Side-chain swaps in a nanobody against the toxin YoeB

The site on the toxin YoeB, from the Patescibacteria group, posed a problem of mixed chemistry. Its strands and loops set aromatic and aliphatic side chains close to charged ones, so a binder had to cover greasy surface without stranding polar groups away from water. All structures and changes in binding described here came from computation, not measurement.

Target sequence: MELRFTTSFEAEHKKITRGNDPLKRKIKKQLRLLLANINHPSLRLHKLASGLFWSISIDKSVRALIIIEKEWIYVYHIGKHEDVY

Starting nanobody: EVQLLESGGGEVQPGGSLRLSCAASGFTISSHIMSWYRQAPGKQREWVSTIFPNGRTHYAESVKGRFTISRDNAKNTLYLQMSSLRAEDTAVYYCARYDPIWLGGLPDVLIVWGQGTLVTVKP

Predicted structure:
């Protein structure tokens, strides 16, 4: 099982972690956890209505969308809760 | 203007084959995650297959080994090669492009749909 990252995620990740090393470390930690145990409670994994995407928690205000396939997990979209306006 | 136009649907006998096409305009399909979905009578639309910009493919378990997603970047066209068709494959098939959005404070996706093409597998 390996991680893959989309260009959408890479751009969003760069934007939200600029000047925020604690968040950068938390993202790395949660992604490591995802590979080790996808059912870990801190991930709060749930499936979206689209049928393809799942959501995981990075922290209380940051979430990521992923696609789970047999050999790898694609990390598609990330952002902060309060940026939704 | 972004458009997705499906074609290639029709009637087929069980065990038969069809190739669906989705002609895209207004964007470059090789730059996007592209999918096929289907909607059977009385059911919710369900994911069938995905192709990623790097060319990797992914399939729903119900179609794995029978369906092949592909694209022709020169024609900007997505394909679904269907074989070993069964009655339960009868559905309207949709081409889809994803755009990332926020919905209700959560990350989500907006799906840009085509109009669909009907595949009927005779009993």

Residues were numbered sequentially along each chain, not by an antibody scheme. Every swap was in the binder, and each design was compared with its parent, the best design up to that point.

Predicted binding of YoeB after F52Y, I101V, G105A and I111T deteriorated. In the parent, F52 of CDR2 lay against target I67 and Y74. In CDR3, the backbone of I101 hydrogen-bonded to target H77, while G105 and I111 grazed target H81 and S50, respectively. The design could not be placed reliably, leaving no new contacts to read. An added hydroxyl beside a greasy patch may have been costly, but no single swap could be blamed.

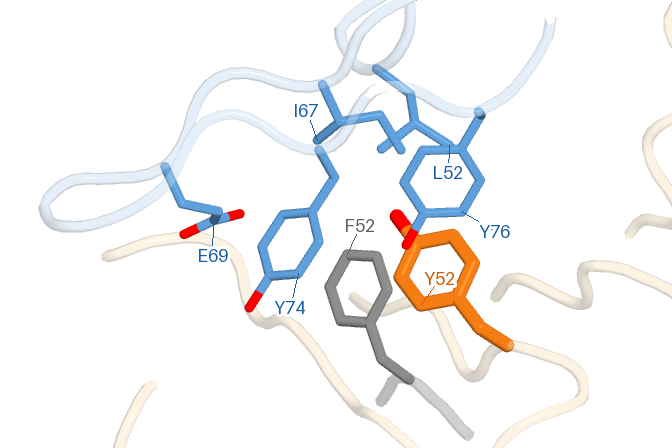
F52Y near target L52, I67, E69, Y74 and Y76, with the old side chain gray, the new one orange and target residues blue. Throughout, dashed lines are the polar contacts of just the one model drawn; the discussion ignores those that don't recur across predictions.

Next came Y98I in CDR3. Relative to the parent, the computed affinity was lowered. The tyrosine had rested on target L52 and F53, and no dependable complex emerged with isoleucine. In this loop as it stood, the shorter, branched side chain probably could not replace the ring's contact.

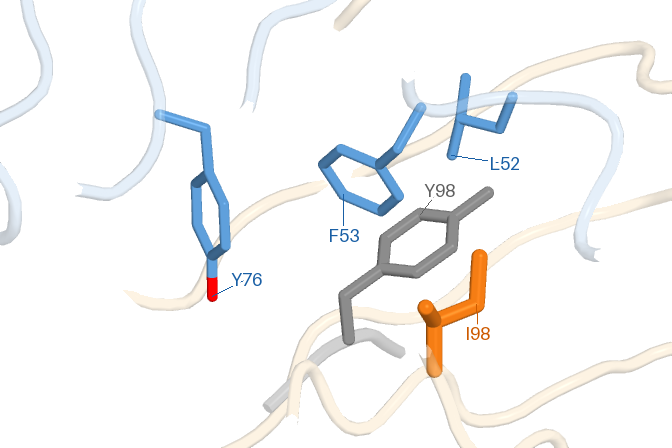
Y98I beside target L52, F53 and Y76.

In the presence of G105N, L106S, P107Q and V109F, modelled binding appeared diminished. G105 and L106 had made only glancing contact, but P107 had sat against target R63, L65 and H77, and V109 against target F53 and Y76. The new arrangement was uncertain. Either the added polarity along CDR3 or the bulk of phenylalanine could have spoiled the fit.

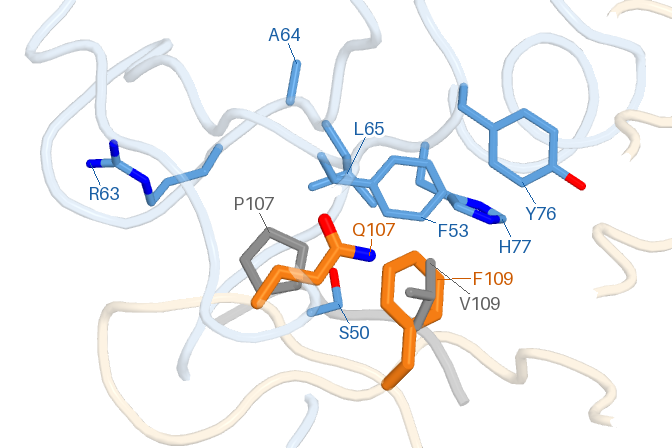
P107Q and V109F among target F53, R63, L65, Y76 and H77.

As I read the prediction, I111R was a loss for binding. This CDR3 isoleucine had only brushed target S50, yet arginine left the binder without a trustworthy placement. I inferred that a long, charged side chain was hard to accommodate beside that target loop.

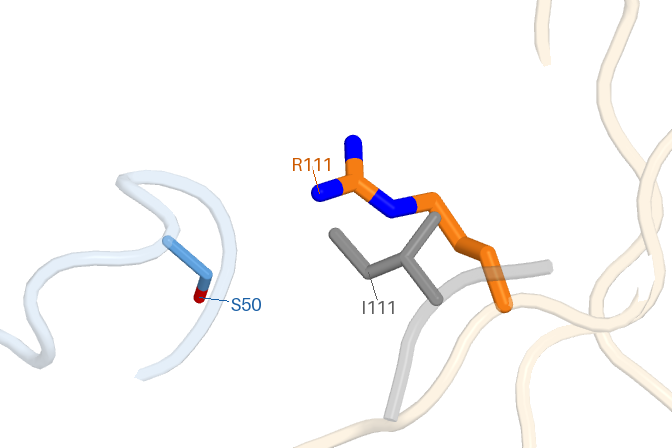
I111R next to target S50.

Were the binder to take on H32Y, Y98L, I101F and W102L, the calculation indicated, the result would be little change in binding. Position 32 in CDR1 had no lasting contact either way. L98 only skimmed target L52, F101 lacked the backbone hydrogen bond to target H77, and L102 kept target G79 but lost K80. Elsewhere, binder F52 moved from target Y74 to Y76, and binder P100 gained target F53, which may have offset the losses. The parent was retained.

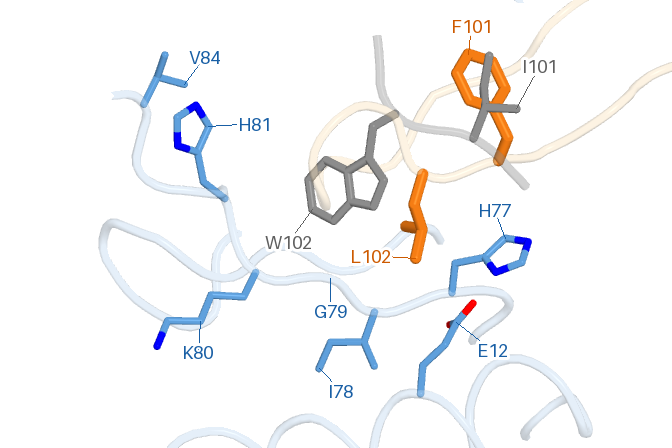
W102L and I101F near target E12, H77, G79 and K80.

With H58E and Y98L applied, binding was predicted to be reduced. H58 in CDR2 had hydrogen-bonded to the backbone of target I68 and leaned on target E69. A glutamate there could have repelled E69, although the model was too uncertain to show this, and the ring at binder position 98 had been removed as well.

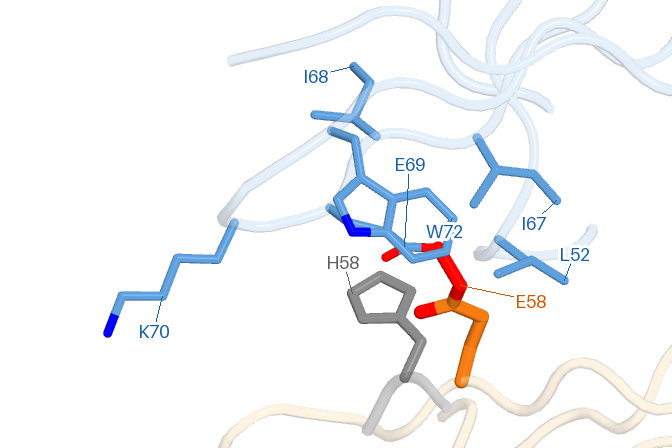
H58E near target L52, I67, I68 and E69.

Computed binding after Y98I and P100I improved. P100 had lain on target Y76 and H77, whereas I100 met target F53 and L65. I98 gave up the tyrosine's contacts and only grazed target S50. The binder shifted, bringing its I33 onto target F53 and its F52 onto target L52 and F53, at the expense of their contacts with target Y76 and Y74, respectively. Because Y98I alone had hurt, P100I made the difference, perhaps by freeing the backbone and offering more hydrophobic surface. This design became the parent.

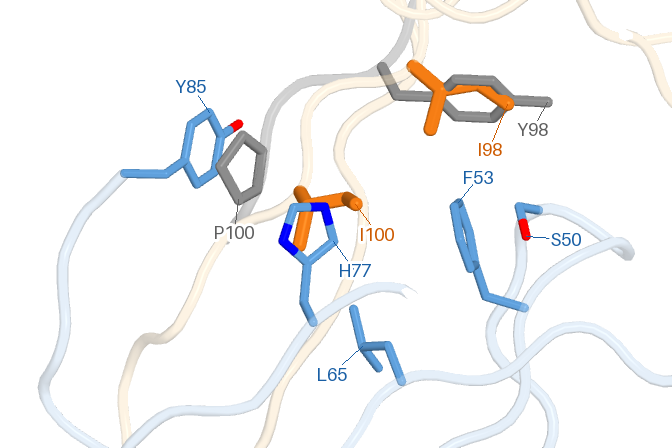
P100I and Y98I near target S50, F53, L65 and H77, with the old binder laid onto the new pose.

Next came I111L. Relative to the parent, the predicted affinity was raised greatly. Isoleucine had merely skimmed target A49 and S50, but leucine settled against both. Binder I98 also closed onto target S50, and binder I100 and W102 gained target H77, while CDR3 gave up some contact with target R63, L65 and G79. Moving the branch one carbon farther from the backbone probably let the side chain fit these small loop residues. The swap was carried forward.

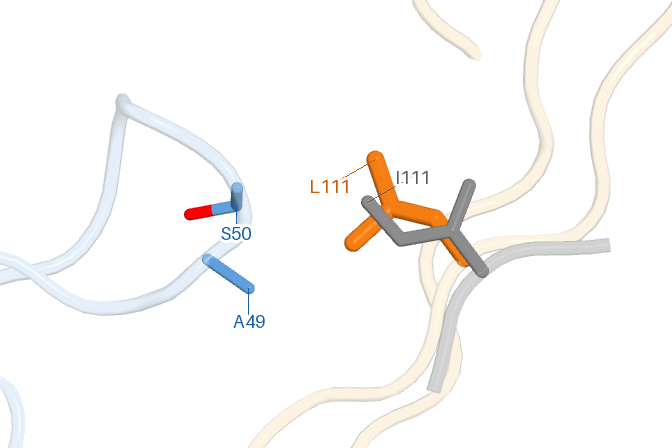
I111L beside target A49 and S50.

In the presence of H58F, W102R, L103K and L111I, computed binding appeared diminished. F58 gained target L52 but lost the histidine's hydrogen bonds. R102 traded packing on target H77 for a salt bridge to target E12 and a hydrogen bond to the backbone of target I78, while K103 found no lasting partner. I111 loosened from target A49 and S50. That reversal was my main suspect, given what leucine had done alone, and the new salt bridge did not rescue the combination.

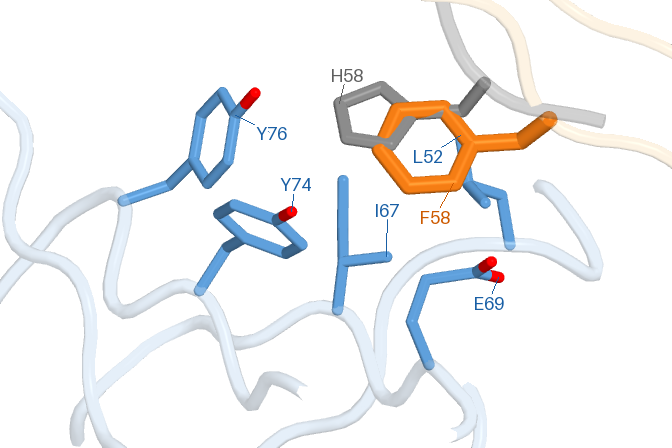
H58F among target L52, I67, E69, Y74 and Y76.

The way I saw it, T28S was a non-event for predicted binding. Neither residue at this CDR1 position made lasting contact with YoeB, so the missing methyl group probably mattered little. The swap was not kept.

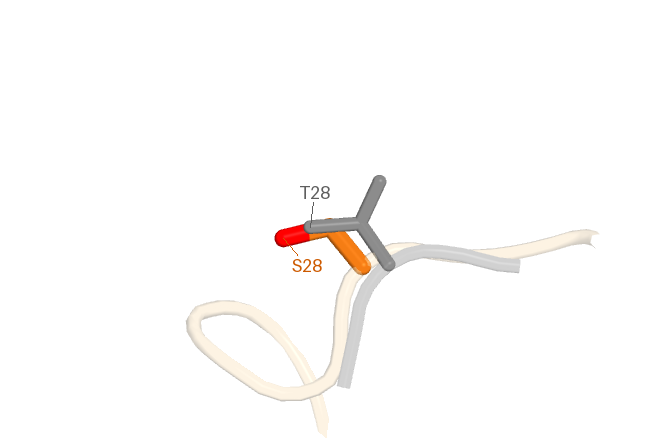
T28S, with no target residue near enough to draw.

Were the binder to take on I100P, the model indicated, the result would be a large loss of binding. I100 had been resting on target F53 and H77, and restoring proline left no credible complex. This isolated the importance of isoleucine in the current loop, though it did not separate lost packing from proline's restriction of the backbone.

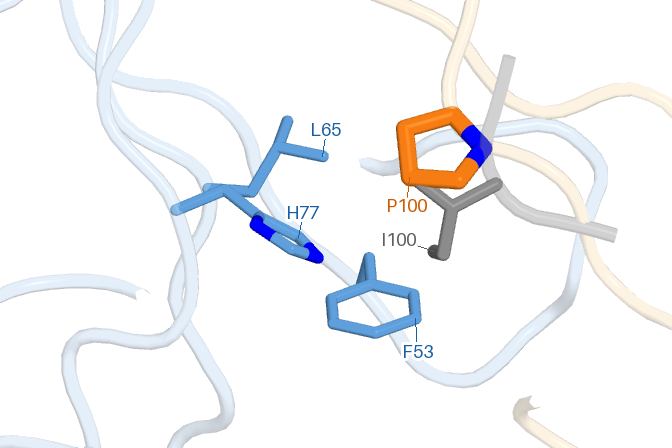
I100P near target F53, L65 and H77.

With G105D and V109Y applied, expected binding was sharply reduced. The backbone of G105 had hydrogen-bonded to that of target K80, and V109 had fitted against target L48 and F53. No reliable placement survived. Aspartate may have disfavored a turn that glycine allowed, or tyrosine may have been too large for the valine's space.

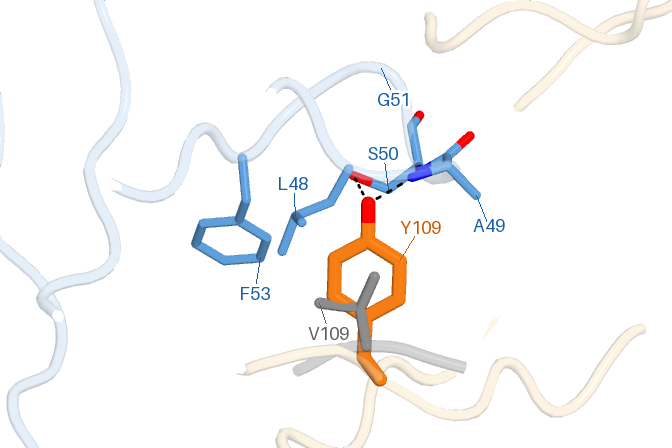
V109Y beside target L48, A49, S50, G51 and F53.

Predicted binding after H58F alone remained comparable. Histidine had contacted target I67, E69 and Y74, with hydrogen bonds to target E69 and Y76. Phenylalanine kept the packing and added target L52, but could not make those bonds. Framework K64 gained a salt bridge to target E69, and binder P107 reached target H77. The gains and losses seemed to cancel, and the parent stayed.

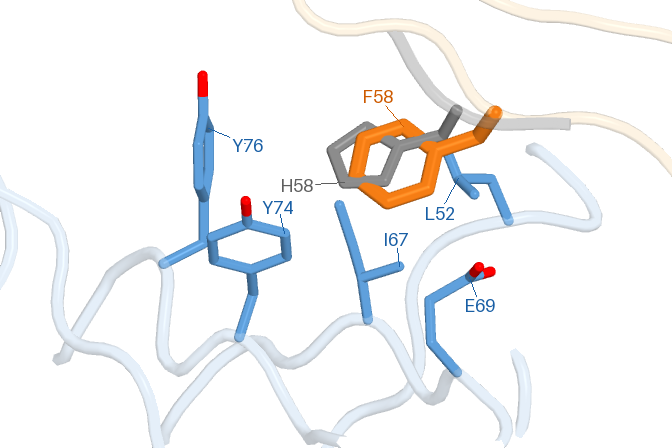
H58F with target L52, I67, E69, Y74 and Y76 around it.

Next came R56Q, L106I, V109G and L111I. Relative to the parent, the modelled affinity was lowered severely. R56 in CDR2 had lain on target Y74, near the like charge of target R4, and L106 had lain along target R63, K80 and H81. The design had no dependable bound structure. Any relief of repulsion was probably outweighed by lost packing, since glycine removed the side chain at 109 and position 111 reverted to isoleucine, but the individual costs were unresolved.

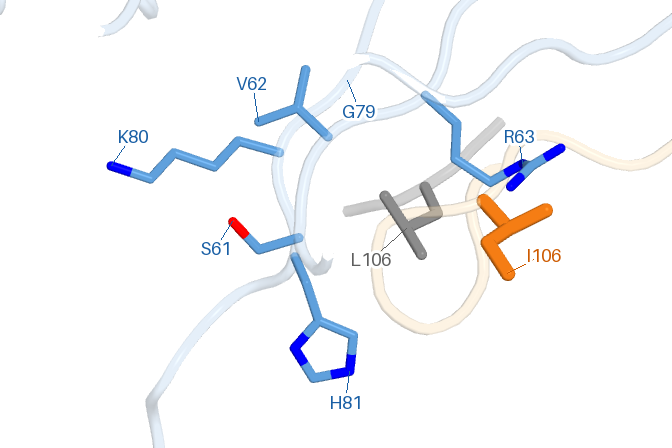
L106I near target R63, K80 and H81, with the variant laid onto the parent's pose.

In the presence of I33T and W102Q, predicted binding appeared greatly diminished. I33 in CDR1 had covered target F53, and W102 had lain against target H77. Neither polar replacement held a contact, and binder I98 left target S50, although binder P107 gained target G79. Lost nonpolar packing was the likely cause, with neither swap tested alone.

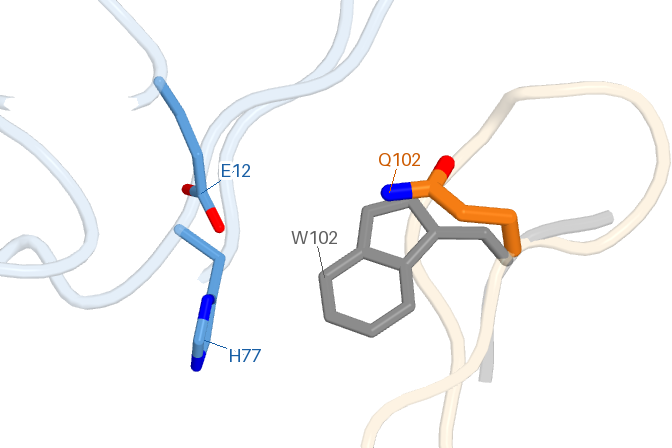
W102Q near target E12 and H77.

As I read the model, S31N was a non-event for binding. Like serine, asparagine at this CDR1 position had no persistent partner on YoeB, which probably explained the indifference. The parent was unchanged.

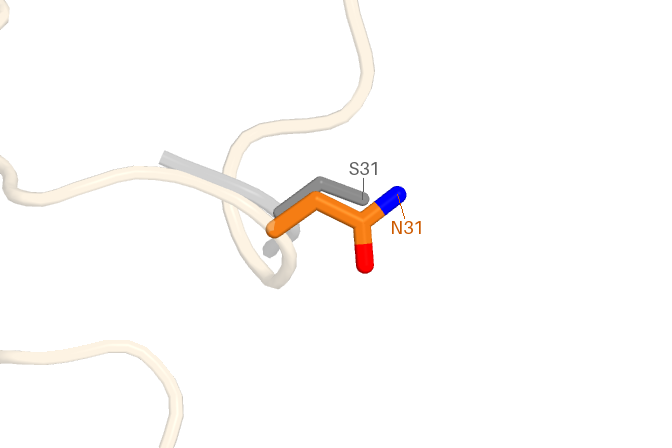
S31N, with no target residue within drawing range.

Were the binder to take on I29V, T57L, H58F and L110E, the prediction ran, the result would be an improvement in binding. Positions 29, 57 and 110, in CDR1, CDR2 and CDR3 respectively, had no stable target contact before or after. F58 again exchanged hydrogen bonds for contact with target L52, and binder P107 gained target H77. Since H58F alone had done the same with no clear benefit, the contacts did not explain this gain. All four swaps were kept.

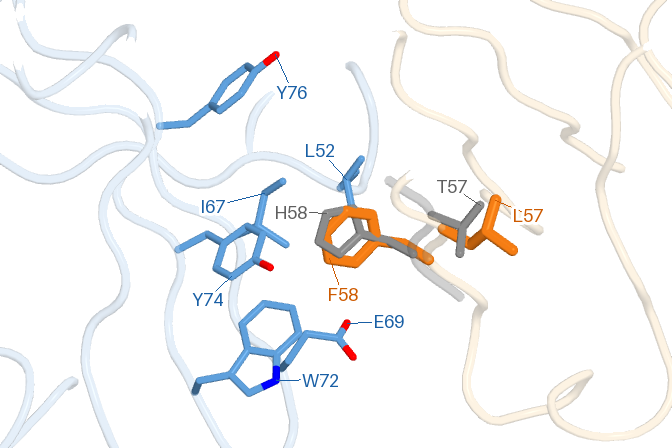
H58F and T57L near target L52, I67, E69, W72, Y74 and Y76.

That design was the best overall, and was predicted to bind far better than the starting nanobody. It carried I29V, T57L, H58F, Y98I, P100I, L110E and I111L, and its interface was modelled with confidence.

Final sequence: EVQLLESGGGEVQPGGSLRLSCAASGFTVSSHIMSWYRQAPGKQREWVSTIFPNGRLFYAESVKGRFTISRDNAKNTLYLQMSSLRAEDTAVYYCARIDIIWLGGLPDVELVWGQGTLVTVKP

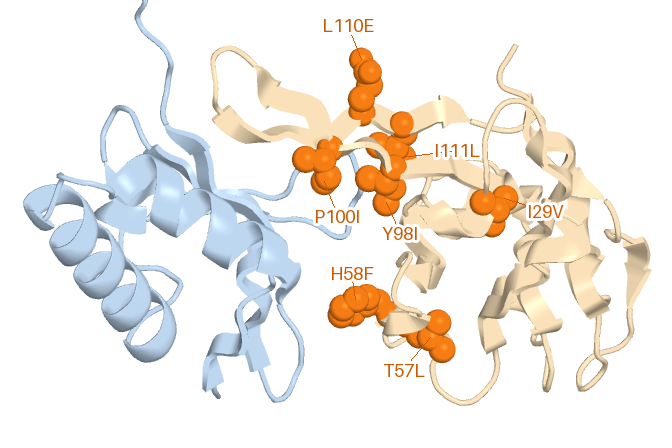
The whole final complex, with YoeB pale blue, the binder pale orange and side chains that differ from the start as orange spheres.

The predictions favored a close hydrophobic fit over the target loop from L48 to F53 and the neighboring strands. The clearest preferences were for leucine at binder position 111, against target A49 and S50, and isoleucine at 100, against target F53, Y76 and H77. Isoleucine at 98 was favored only in the company of I100. Binder I33, F52 and V109 completed the nonpolar cover around target F53, while framework W47 lay on target G51 and L52, and framework Y37 hydrogen-bonded to the backbone of target S50. Binder position 58 accepted either histidine or phenylalanine.

Along the rest of CDR3, the favored design kept W102 against target E12, H77 and I78, nonpolar L106 and P107 on the adjoining surface, and glycines at 104 and 105 whose backbones bonded to those of target E82 and K80. The predictions argued directly against arginine or isoleucine at binder position 111, and against proline at 100 alongside I98. Less certainly, because the swaps came in groups, they argued against polar replacements at 33 and 102, glutamate at 58, any side chain at 105, and either a bulky ring or glycine at 109.